Student: What surface does this minibinder cover? Its target is a YCII-related domain-containing protein from Actinomycetota.

Target: MSKFIYIYNGPATPMDQFTEEQSAEVTAAWGAWMGKVGTAMVDGGAPFGARAAVSDDGSAAAPSELQGYTIVEAADLDAAKALADGLPFMSEGKGRFTLEIFELIDMGM

Starting binder: SKMTREELREIEEKIEKEFEGLPDPQKMLLYGLFAEIADNPKLRKYYKELAVFILRNILGKEYSFEEIFELIWEEIEKLQQ

Co-folded model of the target and the binder:
């Protein structure tokens, strides 16, 4: 089993414009997916807030359009991809949102 | 057909057993219940109502597992009338 980080790439969702009912539906969709992931959930994650970018030579840089993360356990990358099925971040289906999946290498420290 | 109290108890006990020993067991119970509401034919027609109910009355509050069961059962019973 290895850990994999899901990185949510895409435009910000204006959640402050949602009705209470819409907010409840979004919350329930995330809860349902997290429930299906179950014990494979390592860290349910968080949305990203304030952001900055710093270049190693001091030049101007802009932060990537990343919106949040989740960390899961899976046997391999293919299993991590399958586990992401039904993820609410990906529900729009119009090419505006990308899930990036990275294996977290255990450094043994 | 209608969800019975006994069926809901069996669902909750299964979820509790699956997540036994994990941190934040109340949150894990609620996630398991969201998954069940989305997939169970007797509950999914009330998905919106149950999601709003859980958000308003349960999420983020200090309830025992039995208290969560009773709150959700009472709401299901009301919705099924």
């Amino acid at each position: 089993m290895s850990k994999f980080i899901y990185i949510y790439n895409g435009p910000a969702t204006p959640m402050d414009q949602f009705t209470e009912e819409q907010s409840a539906e979004v919350t329930a969709a995330w809860g349902a997916w997290m429930g299906k992931v179950g014990t494979a959930m390592v860290d349910g994650g968080a949305p990203f807030g304030a952001r900055a970018a710093v270049s190693d030579d001091g030049s101007a840089a802009a932060p990537s359009e990343l919106q949040g993360y989740t960390i899961v356990e899976a046997a391999d990358l293919d299993a991590a991809k399958a586990l992401a099925d039904g993820l609410p971040f990906m529900s729009e289906g119009k090419g505006r949102f990308t899930l990036e999946i990275f294996e977290l290498i255990d450094m043994g420290m | 057909s209608k969800m019975t109290r006994e069926e809901l108890r069996e669902i909750e006990e299964k979820i509790e057993k699956e997540f036994e020993g994990l941190p934040d067991p109340q949150k894990m119970l609620l996630y398991g219940l969201f998954a069940e509401i989305a997939d169970n034919p007797k509950l999914r027609k009330y998905y919106k109502e149950l999601a709003v109910f859980i958000l308003r009355n349960i999420l983020g509050k200090e309830y025992s597992f039995e208290e969560i069961f009773e709150l959700i059962w009472e709401e299901i019973e009301k919705l099924q009338q």

Tutor: The site is a helical stretch and the loop after it, with small alanines and glycines lying between charged residues. All the structures and binding effects we discuss come from computation rather than experiment.

Student: Take the binder edits p.Leu22Val in a loop, p.Phe34Gln in helix 2 and p.Leu55Phe in helix 3. What do the old residues touch, and what happens?

Tutor: The starting design, our baseline, has no reliable placement on the target, so none of its residues has assignable contacts. This mutant ranks lower. It also lacks a dependable pose, so contacts cannot explain why.

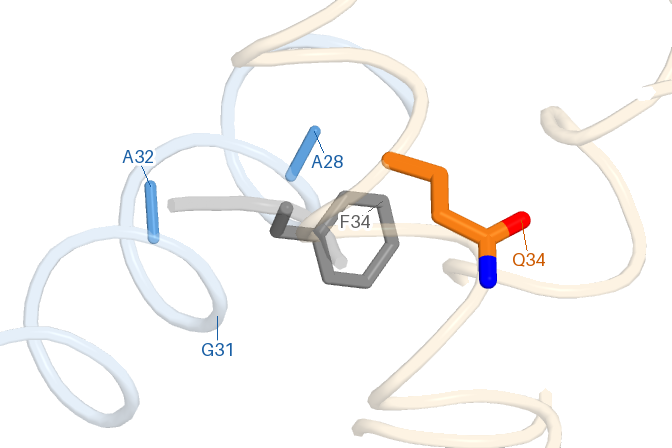
The p.Phe34Gln edit, old side chain gray and new orange, with target Ala28, Gly31 and Ala32 in blue. In every panel, a dashed line is a polar contact in that particular model; the description keeps to bonds found in a majority of the models.

Student: What about p.Tyr31Met in helix 2 with p.Val52Pro in helix 3?

Tutor: The pair is predicted to diminish binding, and placement stays uncertain. Proline may disrupt the helix, though its effect isn't isolated.

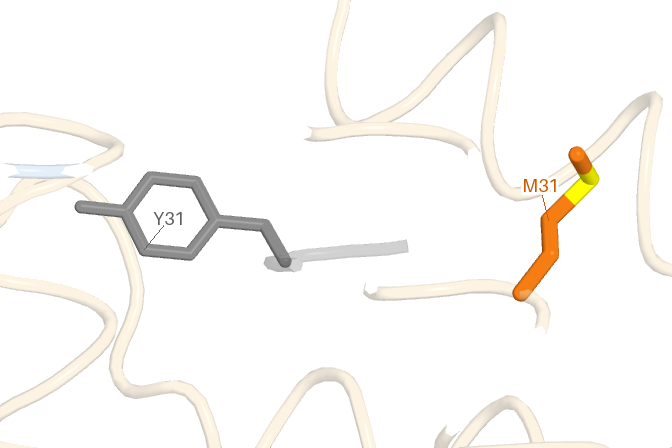
The p.Tyr31Met edit, old binder overlaid on the new pose, with no target residue close enough to draw.

Student: And p.Phe34Ile with p.Val52Phe?

Tutor: That ranks lower too. Helix 2 loses an aromatic ring and helix 3 gains one, but no credible interface emerges.

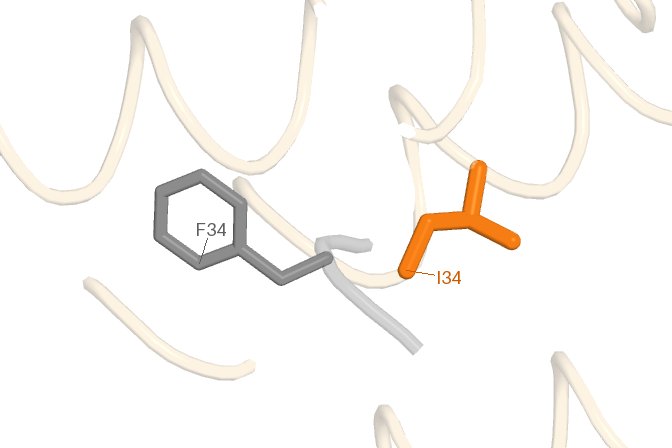
The p.Phe34Ile edit, old binder overlaid on the new pose, with no target residue in range.

Student: Suppose helix 2 takes p.Tyr31Asp and p.Phe34Leu.

Tutor: Trading these rings for a carboxylate and an aliphatic group diminishes predicted binding. Lost hydrophobic surface could matter, but the pose is too doubtful to say.

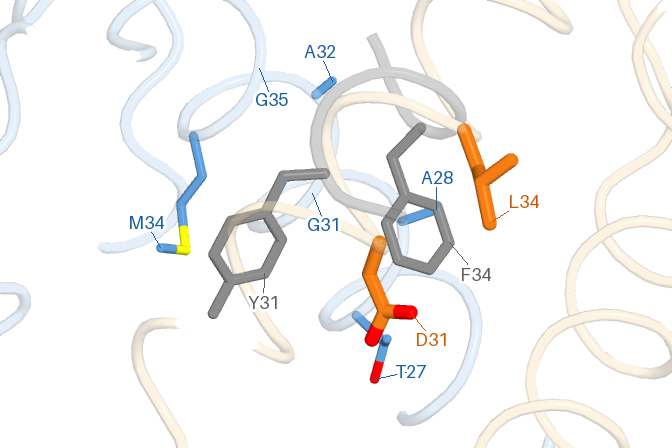
The p.Tyr31Asp and p.Phe34Leu edits with target Thr27, Ala28, Gly31, Ala32, Met34 and Gly35.

Student: How do p.Leu22Ile, p.Ala35Gly and p.Arg56Ala fare?

Tutor: They rank below the baseline, again without a settled pose. Glycine might loosen helix 2, while helix 3 gives up a positive charge.

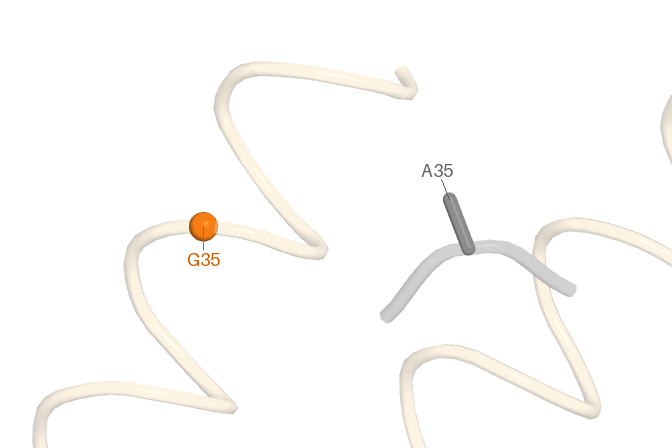
The p.Ala35Gly edit, old binder overlaid on the new pose, with no target residue nearby.

Student: What of p.Phe19Ile in helix 1, plus p.Arg56Gln?

Tutor: Binding is predicted to diminish. A ring and a charge disappear together, with no trustworthy contacts to explain the drop.

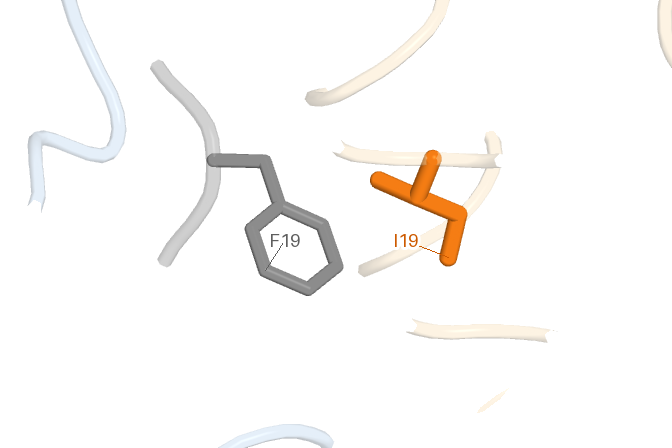
The p.Phe19Ile edit, old binder overlaid on the new pose, with no target residue near enough to show.

Student: Consider p.Tyr31Ile and p.Phe34Val, with p.Lys48Tyr in helix 3.

Tutor: This mutant ranks lower and its docking is uncertain. Two beta-branched side chains may suit helix 2 poorly.

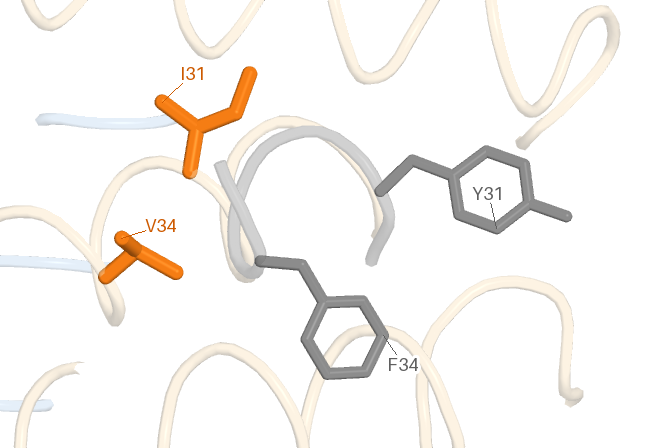
The p.Phe34Val and p.Tyr31Ile edits, old binder overlaid on the new pose, with no target residue in range.

Student: And p.Pro25Ser in helix 2 with p.Tyr47Leu in helix 3?

Tutor: Replacing the rigid proline and the aromatic tyrosine diminishes predicted binding. Without a reliable pose, the cause is unclear.

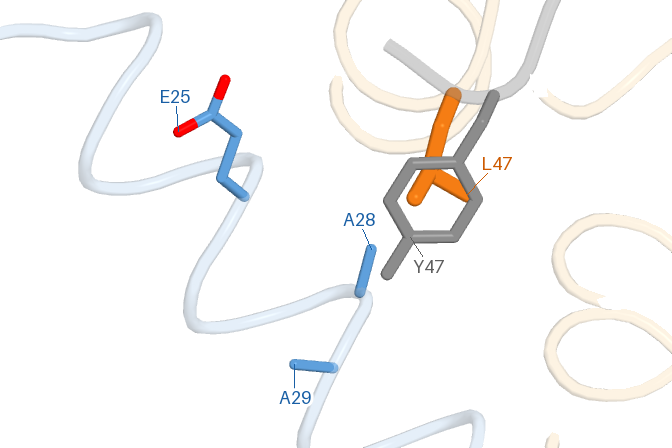
The p.Tyr47Leu edit with target Glu25, Ala28 and Ala29.

Student: What happens with p.Tyr31Trp, p.Asp39Ser and p.Lys48Gln?

Tutor: Enlarging a ring and removing a charge each from helices 2 and 3 ranks lower. Placement remains unresolved, and the starting design stays the baseline.

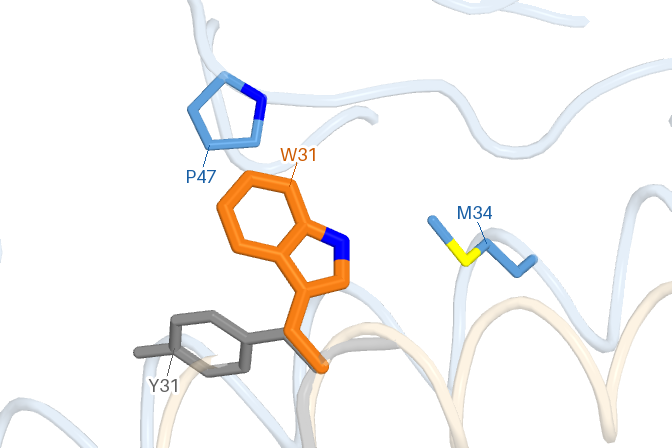
The p.Tyr31Trp edit, old binder overlaid on the new pose, with target Met34 and Pro47.

Student: How about p.Leu22Phe in the loop with p.Ala38Glu in helix 2?

Tutor: This mutant ranks far higher and becomes the baseline. In its now well-defined pose, binder Phe22 rests against target Thr39, while binder Glu38 lies against target Ala32 and forms a salt bridge with target Lys36. A broad ring on the target's loop and a charge pair on its helix plausibly anchor the binder, but neither edit can be credited alone.

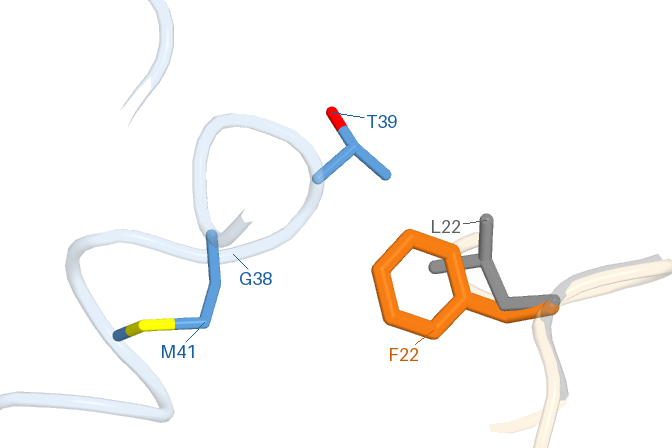
The p.Leu22Phe edit with target Gly38, Thr39 and Met41.

Student: On that baseline, what do p.Arg9Tyr, p.Glu18Lys and p.Leu55Tyr do?

Tutor: In binder helix 1, Arg9 has no consistent target contact and Glu18 only grazes target Gly38 and Thr39. Binder Leu55 sits against target Ser23 and Ala24. The edits are predicted to diminish binding sharply, and the defined pose is lost. The charge reversal might contribute, but the effects cannot be separated.

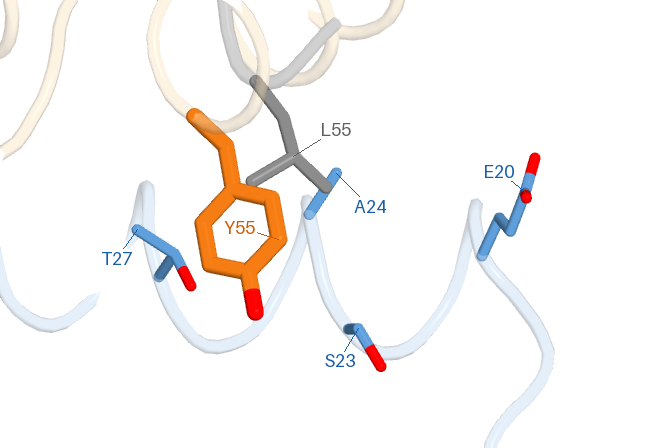
The p.Leu55Tyr edit with target Glu20, Ser23, Ala24 and Thr27.

Student: And p.Leu55Tyr with p.Glu75Lys?

Tutor: Binder Leu55 has those same contacts, while Glu75, in binder helix 4, has no lasting ones with the target. The mutant ranks far lower and cannot be placed reliably. Like the previous one, it combines this tyrosine with a glutamate-to-lysine edit, so either could be responsible.

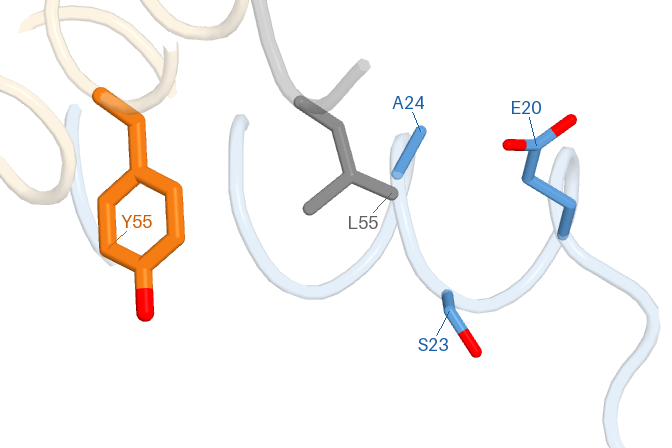
The p.Leu55Tyr edit, mutant overlaid on the earlier design's pose, with target Glu20, Ser23 and Ala24.

Student: What about p.Phe19Tyr with p.Arg56Tyr?

Tutor: Binder Phe19 touches target Gly38 and Thr39, and binder Arg56 lies against target Glu20, forming a salt bridge. Predicted binding diminishes greatly. Binder Tyr19 still touches target Gly38 and hydrogen-bonds to the backbone of target Gly35, while binder Tyr56 meets target Glu20 without the charge pairing. The pose shifts, separating binder Ala35 from target Gly35 and binder Val52 from target Glu21. The new hydrogen bond apparently cannot repay those losses.

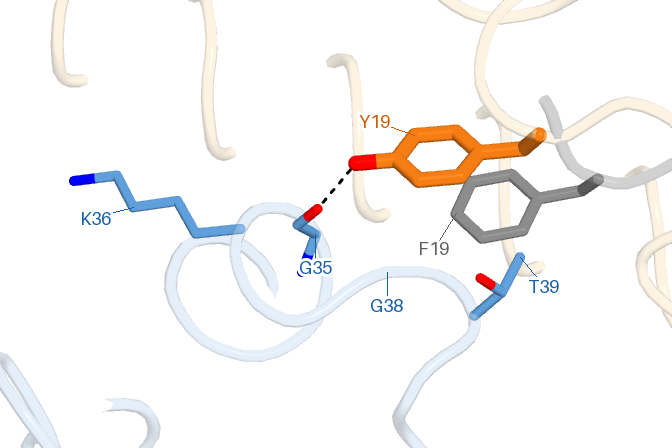
The p.Phe19Tyr edit with target Gly35, Lys36, Gly38 and Thr39.

Student: How does p.Pro25Ala with p.Leu55Tyr fare?

Tutor: Binder Pro25 has no stable target contact, and binder Leu55 meets target Ser23 and Ala24. This mutant ranks higher, so both edits join the baseline. Binder Ala25 gains no steady contact, but binder Tyr55 keeps leucine's partners and adds target Glu20 and Thr27. Elsewhere, binder Tyr47 loses its hydrogen bond to the backbone of target Ala29, binder Lys48 its salt bridge with target Glu21, and binder Ala51 its contact with target Ala24.

The ring's wider reach may help, as may alanine's preference for helices. Since the same tyrosine appears in two much lower-ranking mutants, any benefit seems to depend on the accompanying edits.

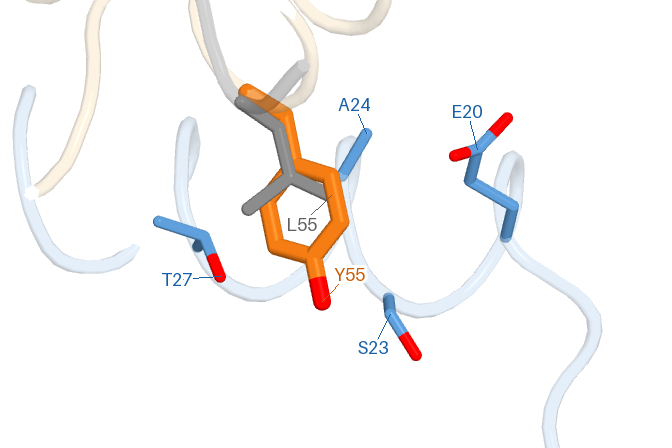
The p.Leu55Tyr edit with target Glu20, Ser23, Ala24 and Thr27.

Student: What of p.Lys27Leu, p.Phe34Tyr and p.Tyr47Glu?

Tutor: Lys27, in binder helix 2, has no regular target partner. Binder Phe34 covers target Ala28, Gly31 and Ala32, and binder Tyr47 touches that same Ala28. The trio is predicted to boost binding and is carried forward. Binder Tyr34 covers the same patch, whose small residues probably leave room for a flat ring, while binder Leu27 and Glu47 make no persistent target contact. The contacts don't explain the gain.

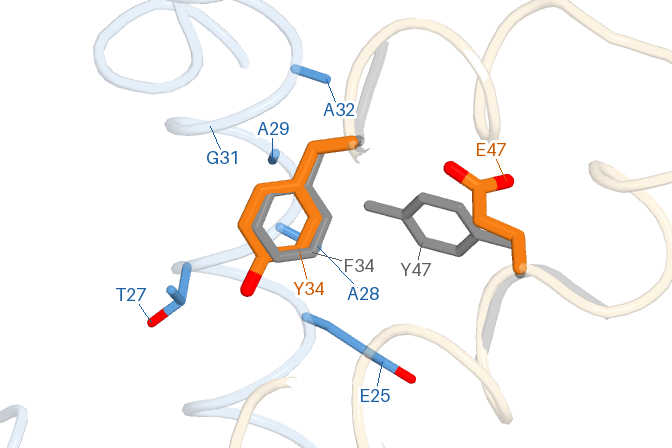
The p.Phe34Tyr and p.Tyr47Glu edits with target Glu25, Thr27, Ala28, Ala29, Gly31 and Ala32.

Student: And p.Ala35Pro with p.Tyr55Arg?

Tutor: Binder Ala35 nestles against target Ala32 and Gly35, and binder Tyr55 spans target Glu20, Ser23, Ala24 and Thr27. The mutant ranks far below the baseline and has no dependable pose. Proline may distort helix 2 where it meets the target, and flexible arginine may be a poor substitute for the ring.

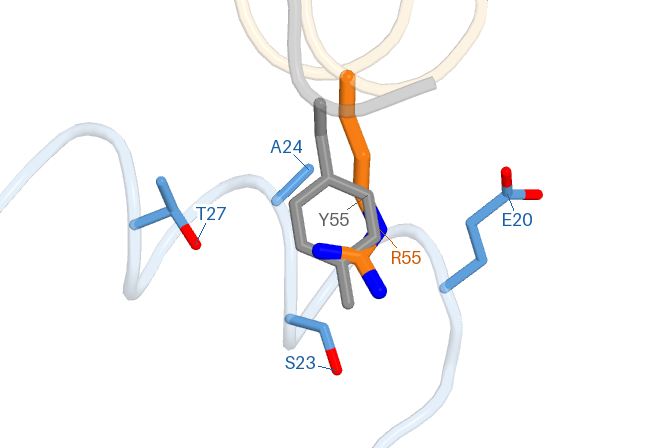
The p.Tyr55Arg edit with target Glu20, Ser23, Ala24 and Thr27.

Student: Which design is best overall?

Tutor: The one carrying p.Leu22Phe, p.Pro25Ala, p.Lys27Leu, p.Phe34Tyr, p.Ala38Glu, p.Tyr47Glu and p.Leu55Tyr. It ranks far higher than the start and has a confidently predicted interface.

Final binder: SKMTREELREIEEKIEKEFEGFPDAQLMLLYGLYAEIEDNPKLRKYEKELAVFIYRNILGKEYSFEEIFELIWEEIEKLQQ

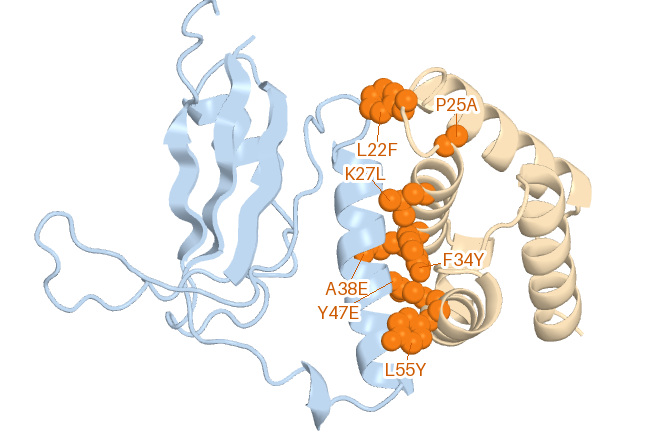
The final complex, target pale blue and binder pale orange, with side chains that differ from the start as orange spheres.

Student: So what does this target want from a binder?

Tutor: The predictions favor aromatic rings over its small residues. Binder Phe19 and Phe22 cover the target loop at Gly38 and Thr39. Along the target helix, binder Tyr31 meets target Gly31 and Met34, binder Tyr34 covers target Ala28, Gly31 and Ala32, and binder Tyr55 reaches from target Glu20 to Thr27. A small alanine fits at binder position 35, and binder Lys48 and Val52 add packing against target Glu25 and Glu21.

They also favor complementary charges at either end: binder Glu38 and Asp39 for target Lys36, and binder Arg56 for target Glu20.

Because the edits come in groups, the warnings are tentative. The predictions lean against proline at binder positions 35 and 52, removing the rings at 19, 31, 34 or 55, replacing the arginine at 56, and turning the glutamates at 18 or 75 into lysine.